Side-chain replacements in a minibinder against a RuvABC endonuclease subunit

A tryptophan on a target helix, met by all three helices of the starting binder, was the landmark of this site. The target was the Holliday junction resolvasome RuvABC endonuclease subunit from Pseudonocardiaceae, and the binder was a 64-residue miniprotein. Every structure and every verdict on binding here came from computation, not measurement.

Target sequence: MTTTVIGIDPSLRRTGLARVTIPAERDPIAETRVRPSTGTRQATLTDRAARLAGITGYVLDYALPCHLAVIEGPSLGSGGVGSAWDRAGLWWRIVARLLGHDAPVAVVPPQTRAKWATGSGRADKETVRQAIARLWQPYWQPQHATDDNEADALVLASMGAHWLGLLPMAGPDPAALAGAAWPDREGIAA

Starting binder: MNEFLELVAEDFIKAYKIAKERGLKGLVEAGKDDFEDLKEFIKSAGLYDEPDTKEFFSKIEKAI

Predicted complex (target, then binder):
């Protein structure tokens, strides 16, 4: 039985995605992706809706089917007021569509993600990127996750795999998993 | 309410109702927190009293 866990770091500009695949009798596999999207100051309301639809469609095509989707919790205060509606809309659309396809969804706050990866909820992006690269080193060539969004997404997917008891390596702070909102586990594992 | 905000509200309500129906308490609480954070963010920016904004929040509050 092969288990697939998706990590999703929603972003209007650069949504991060990761897929962790856990074969029953083989090494785990990680892959990452970033979906860039450019907005303009002159975007109409129709343009803004189309942008959200485009990002969401890409995310769903990447993520489904999966055993678990792990999405970073919303962080509305991290951006300007002008994009707050779009950031909220993106997050809720992705969640609504995942739930509509009966994908199990977990939500991880950004500080919880950082804490699981590094031991510190206040770790900066470079520290998180380096930590997740070290965690995965036993299984493939170190990948330079030069994009912080890909690294964050991989942490999210790794957390999900760990929560399922399927990740063969351990991060420095497994207790940080308690900071996330997990779905019922029994519905996920075959 | 403008079409964009209508879509945002509909997705919010859809995700919330599905999560609540399925007993996903963590996700329901995350949704409530996000809704209140958005409201406070919009208030702090001085935009809460705009008609489309009031209608957006009213629609969600009635549905949840």
């Amino acid at each position: 039985m092969t288990t697939t866990v998706i990590g999703i770091d929603p972003s209007l500009r650069r949504t991060g995605l990761a897929r962790v695949t856990i074969p029953a009798e083989r090494d785990p596999i990680a892959e990452t992706r970033v979906r860039p999207s450019t907005g303009t100051r002159q975007a109409t309301l129709t343009d803004r809706a189309a942008r959200l639809a485009g990002i969401t469609g890409y995310v769903l095509d990447y993520a489904l089917p999966c055993h678990l989707a792990v999405i970073e919790g919303p962080s509305l205060g991290s951006g300007g007021v002008g994009s707050a509606w779009d950031r909220a809309g993106l997050w809720w659309r992705i969640v609504a569509r995942l739930l509509g396809h009966d994908a199990p969804v977990a939500v991880v706050p950004p500080q919880t993600r950082a804490k699981w990866a590094t031991g510190s909820g206040r770790a900066d992006k470079e520290t998180v990127r380096q930590a997740i690269a070290r965690l995965w080193q036993p299984y493939w060539q170190p990948q330079h996750a030069t994009d912080d969004n890909e690294a964050d997404a991989l942490v999210l997917a790794s957390m999900g795999a760990h929560w399922l008891g399927l990740l063969p390596m351990a991060g420095p702070d497994p207790a940080a998993l308690a900071g996330a909102a997990w779905p019922d586990r029994e519905g996920i594992a075959a | 309410m403008n079409e964009f905000l209508e879509l945002v509200a509909e997705d919010f309500i859809k995700a919330y109702k599905i999560a609540k129906e399925r007993g996903l308490k963590g996700l329901v609480e995350a949704g409530k927190d996000d809704f209140e954070d958005l409201k406070e963010f919009i208030k702090s920016a001085g935009l809460y009293d705009e008609p489309d904004t009031k209608e957006f929040f009213s629609k969600i509050e009635k549905a949840i």

That landmark was the target's Trp85. The binder's first helix ran from beside it, past target Trp92 and Arg93, to Leu99 and Asp102. Its second helix reached the target loop around Pro74 and Leu76, and its third rested on Trp85. Each variant was made from the baseline, the best design up to that point.

1. Modeling suggested that, upon F4Y and L7M in the first helix, the binder gained a great deal of affinity. Tyr4 kept the phenylalanine's packing on target Leu45, Arg48, Ala49 and Leu52, gave up Trp85, and added a hydrogen bond to Asp86. Met7 settled against target Ala49 and Arg93, which leucine had only grazed. Either the new hydroxyl or the longer, flexible chain could have helped, and both were carried forward.

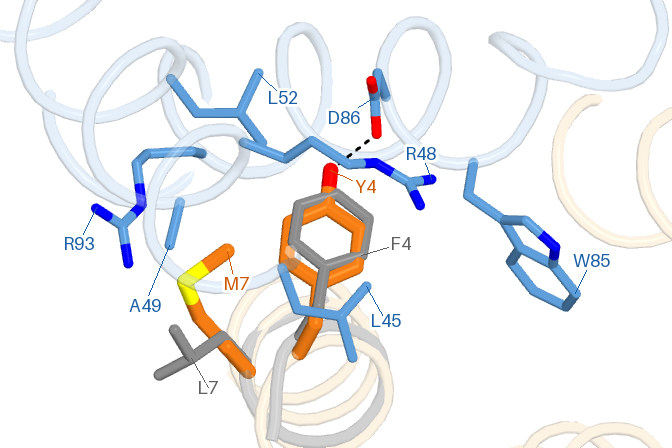
F4Y and L7M near target Leu45, Ala49, Asp86 and Arg93, with old side chains in gray, new ones in orange and target residues in blue. Each close-up shows one of several predicted models, with close polar atoms joined by dashes; the text counts only contacts that most of the models share.

2. With R22Y and F56W in place, the target was predicted to be engaged far worse than by the baseline. No reliable complex emerged. Binder Arg22 had formed a salt bridge to target Asp102 and a hydrogen bond to the Leu99 backbone, while Phe56, in the third helix, had lain against Trp85 and Trp92. Losing the charge or enlarging the ring might have been responsible.

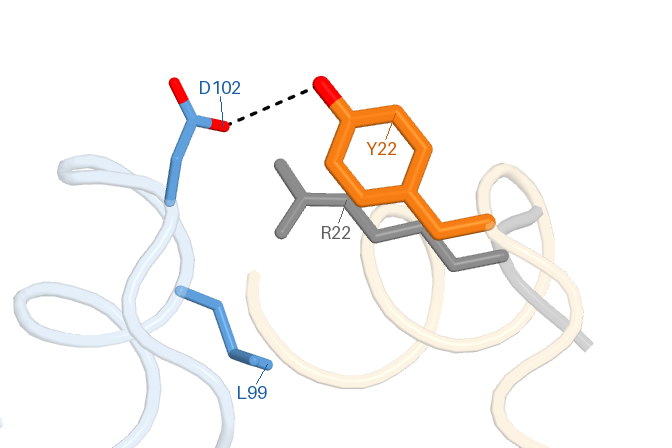
R22Y beside target Leu99 and Asp102.

3. Against the baseline, the variant with F12I, I42L, F56I and I60V lost heavily on predicted affinity. Binder Ile12 still touched target Trp92 and Leu42 still touched Trp85, but Ile56 reached only Trp85, and Val60 lost a faint contact with Trp92. Binder Ala15 and Leu27 also left target Val95. Smaller aliphatic chains may have filled the space around the tryptophans less well than aromatic rings.

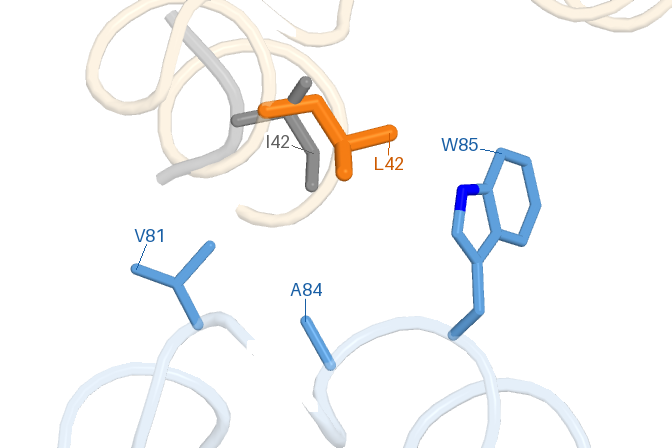
I42L beside target Val81, Ala84 and Trp85.

4. The variant with N2Q, F12M, F35L and I42L was built from the baseline and was predicted to be much the weaker binder. Met12 and Leu42 kept their target tryptophan partners, but Gln2 drew back from target Leu45, and Leu35 lost a marginal touch on Trp92. Contacts with target Val95 again disappeared. Like variant 3, this one replaced Phe12 and Ile42, which cast suspicion on both changes without separating them.

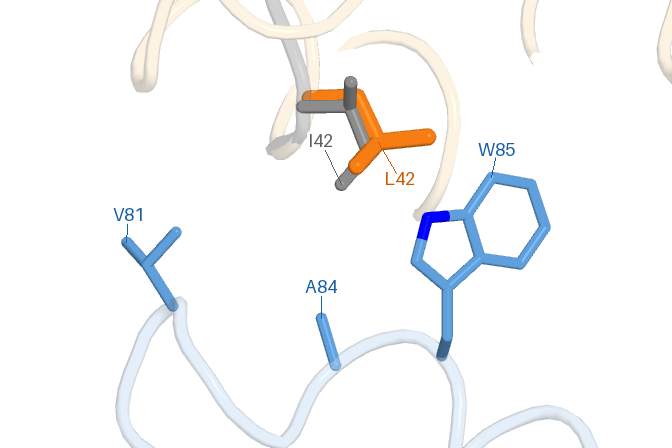
I42L with target Val81, Ala84 and Trp85.

5. Modeling suggested that, upon D11S, K14E, D34S and F35Y, the binder roughly retained its affinity. Ser11 gave up salt bridges to target Arg93 and Arg97, whereas Glu14 removed a positive charge that had sat close to Arg97. In the second helix, Ser34 stayed against target Pro74 and Trp92 without the aspartate's hydrogen bond, and Tyr35 remained peripheral. Gains and losses may have canceled, and the baseline stood.

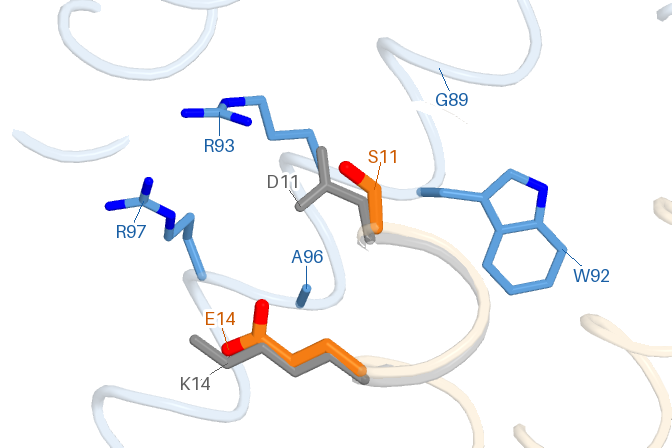
D11S and K14E near target Trp92, Arg93, Ala96 and Arg97.

6. With M7L and L38K in place, the target was predicted to be engaged worse than by the baseline. Returning binder position 7 to leucine loosened its contact with target Ala49 and Arg93. Leu38, in the second helix, had nestled among target Leu76, Ala84, Trp85 and Trp92, but lysine met only Ala88. A charged chain probably suited this nonpolar patch poorly, although the reversal at position 7 may also have contributed.

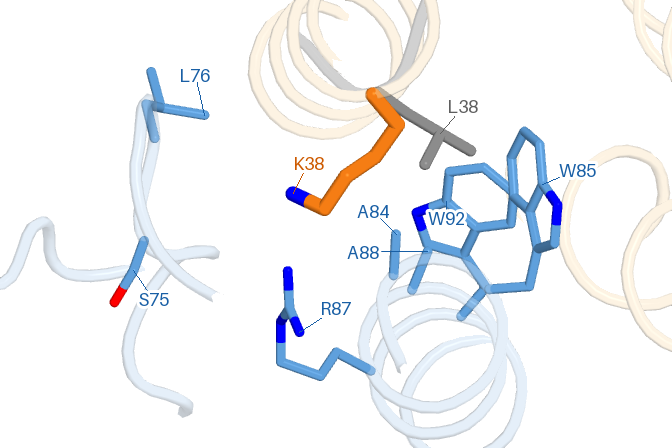
L38K among target Leu76, Ala84, Trp85, Ala88 and Trp92.

7. Against the baseline, the L5N and A30E variant lost by a wide margin on predicted affinity. The model could not place it with confidence. Binder Leu5 had covered part of target Trp85, and Ala30 had just brushed Val107. Both replacements put polar groups beside hydrophobic surface, where shedding water is costly, and glutamate also demanded more room.

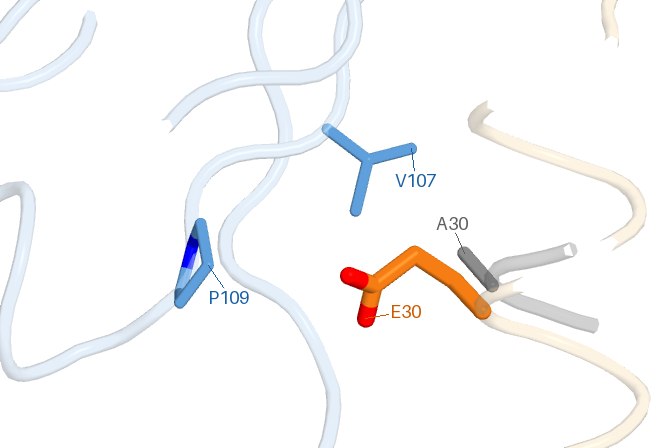
A30E near target Val107 and Pro109.

8. The variant with F12Y, R22L, G26T and F56H was, by prediction, a far weaker binder than the baseline. Its position on the target was uncertain. It added polarity to two binder rings that had touched target Trp92, removed the salt bridge to Asp102, and put a branched chain where Gly26 had skirted target Ala181. Any of these could have mattered.

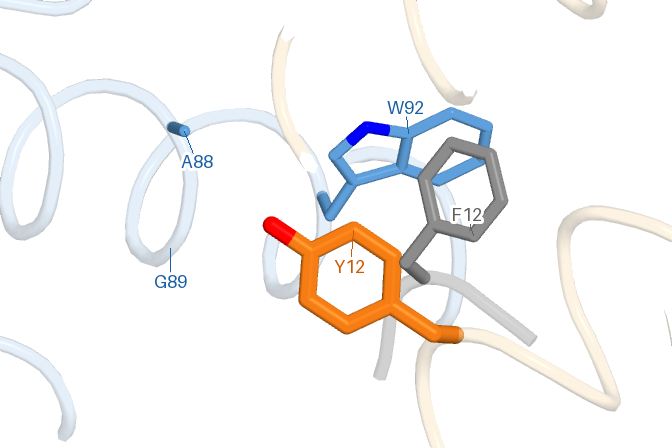
F12Y beside target Ala88, Gly89 and Trp92.

9. Modeling suggested that, upon K14Q and D34S, the binder gained affinity. Gln14 still rested on target Ala96 but brought no positive charge near Arg97. Ser34 kept the contact with target Pro74 and, this time, the hydrogen bond to Trp92. Relief of repulsion and a neutral partner for the indole were both plausible benefits. Variant 5 had made similar changes and only tied, perhaps because it also removed Asp11. This pair joined the baseline.

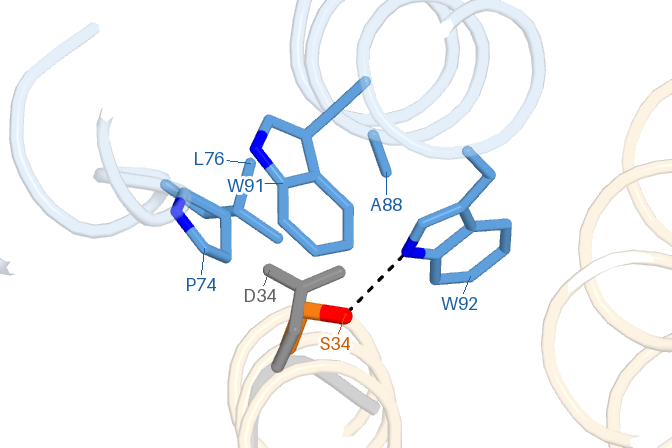
D34S near target Pro74, Leu76, Trp91 and Trp92.

10. With Y4Q, F12L, A15G and D37N in place, the target was predicted to be engaged much less well than by the baseline. No dependable arrangement was found. The first helix lost the rings that had faced target Leu45 and Trp92, along with the methyl group against Val95 and Ala96, and glycine also tends to weaken helices. Binder Asp37 had touched target Leu76, but the effect of neutralizing it could not be distinguished.

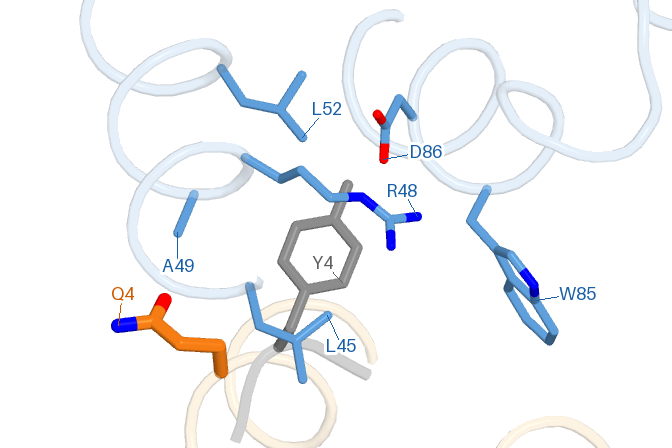
Y4Q near target Leu45, Arg48, Leu52 and Asp86, with the variant laid onto the earlier design's pose.

11. Against the baseline, the variant with N2D, A15V, F35E and F56W lost badly on predicted affinity. It too lacked a credible docked structure. Acidic groups replaced binder side chains that had contacted target Leu45 and Trp92. Valine added bulk where Ala15 had met target Val95 and Ala96, and tryptophan did so where Phe56 had met Trp85 and Trp92. Crowding and buried charge were both possible causes.

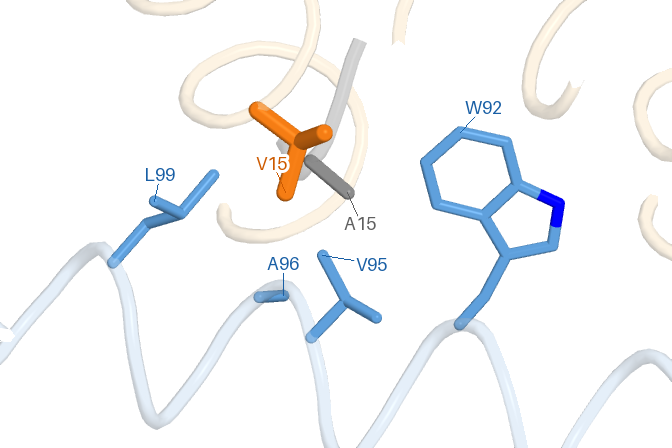
A15V among target Trp92, Val95, Ala96 and Leu99.

12. The Y4D and R22I variant, built from the baseline, was computed to be by far the weaker binder. Its binding mode remained unresolved. Aspartate removed the binder's ring from the target's Leu45 patch and would have brought a negative charge near Asp86, while isoleucine could not pair with target Asp102. Polar anchors at both ends of the first helix were thus removed together.

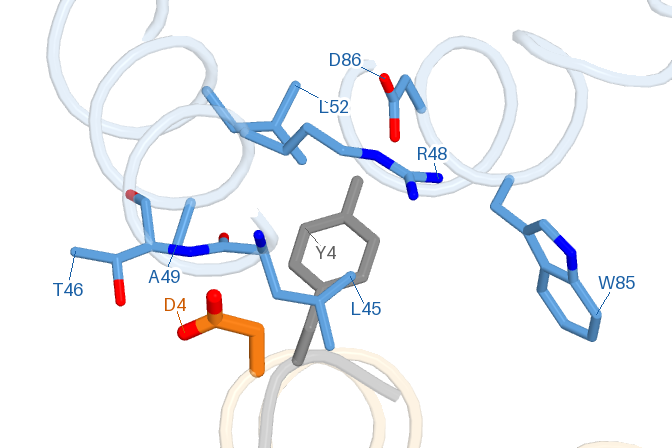
Y4D near target Leu45, Arg48 and Asp86, with the variant laid onto the earlier design's pose.

13. Modeling suggested that, upon V8G, Q14Y, R22N and F56I, the binder lost much of its affinity. Again no trustworthy complex formed. Binder Val8 had covered target Gly89 and Trp92, Gln14 had lain on Ala96, and Phe56 had spanned Trp85 and Trp92. Asparagine was short and uncharged, so it was probably a poor substitute for Arg22 opposite target Asp102, though the other replacements could have been as harmful.

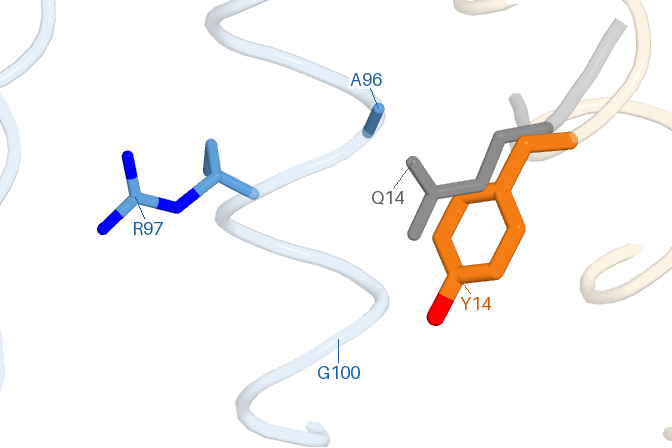
Q14Y near target Ala96, Arg97 and Gly100.

14. With V8H, F41K, L47E and T53V in place, the target was predicted to be engaged better than by the baseline. His8 kept valine's contacts with target Gly89 and Trp92 and extended to Trp85. In the second helix, Lys41 traded packing on target Leu76 and Gly77 for hydrogen bonds to the backbone of Gly77 and Gly79, while staying against Ala84. Glycine-rich loops expose carbonyls that can suit a lysine amine. Val53 remained on target Trp85, and Glu47, in a binder loop, only grazed Val81. Binder Tyr4 also gained hydrogen bonds to target Arg48 and the Asp86 backbone. All four replacements were kept, with none individually creditable.

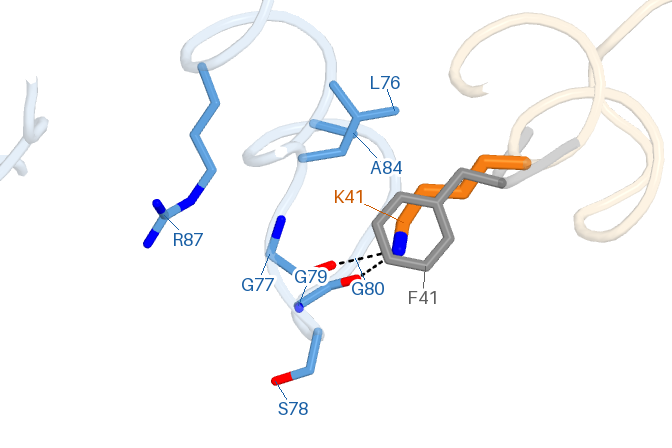
F41K beside the target loop from Leu76 to Gly80, and Ala84.

15. Against the baseline, the L27A and F57M variant roughly tied on predicted affinity. Binder Leu27 had lain among target Trp91, Val95, Leu99, Val105 and Val107, whereas alanine scarcely reached Trp91 and Val107. Met57 left target Trp85. Binder Ala30, Lys41 and Ile42 picked up contacts elsewhere, but these did not clearly explain why so much lost packing was tolerated. The baseline was unchanged.

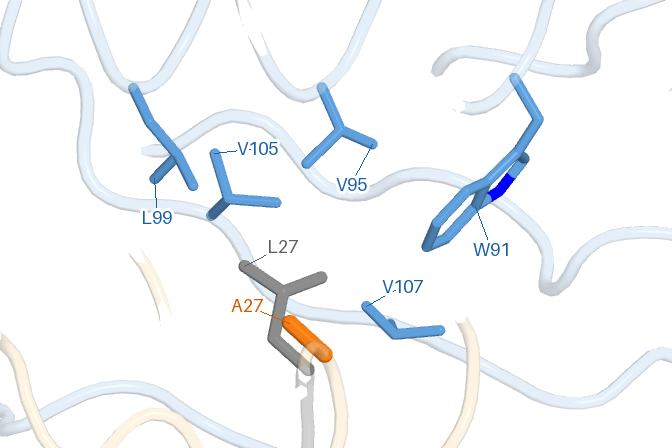
L27A among target Trp91, Val95, Leu99, Val105 and Val107.

Variant 14 was the best overall, carrying F4Y, L7M, V8H, K14Q, D34S, F41K, L47E and T53V. Its modeled interface was confident, and it was predicted to bind far better than the starting design.

Final binder: MNEYLEMHAEDFIQAYKIAKERGLKGLVEAGKDSFEDLKEKIKSAGEYDEPDVKEFFSKIEKAI

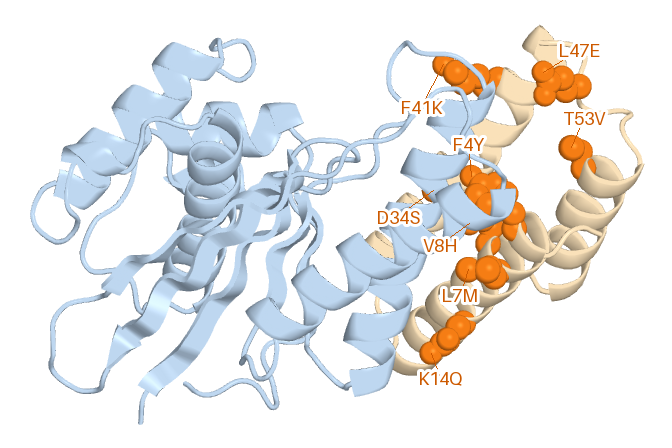
The whole final complex, with the target in pale blue, the binder in pale orange and side chains that differ from the start as orange spheres.

The predictions favored a binder that surrounded target Trp85 and Trp92 with mostly nonpolar side chains: Leu5, Phe12, Leu38, Ile42 and Phe56, joined by a histidine at position 8. Around this center they favored polar groups with specific partners. These were binder Tyr4 for target Arg48 and Asp86, Arg22 for Asp102, Ser34 for Trp92, Lys41 for the glycine-rich loop and, less certainly, Asp11 for Arg93 and Arg97. Methionine suited binder position 7, alanine position 15, and a neutral residue position 14, while positions 27 and 57 appeared more forgiving.

The changes to avoid, by these predictions, were replacing binder Tyr4 with a nonaromatic polar residue, replacing Phe12, Arg22 or Phe56, and putting charge against hydrophobic target surface. Since replacements always came in groups, these preferences were inferences from combinations.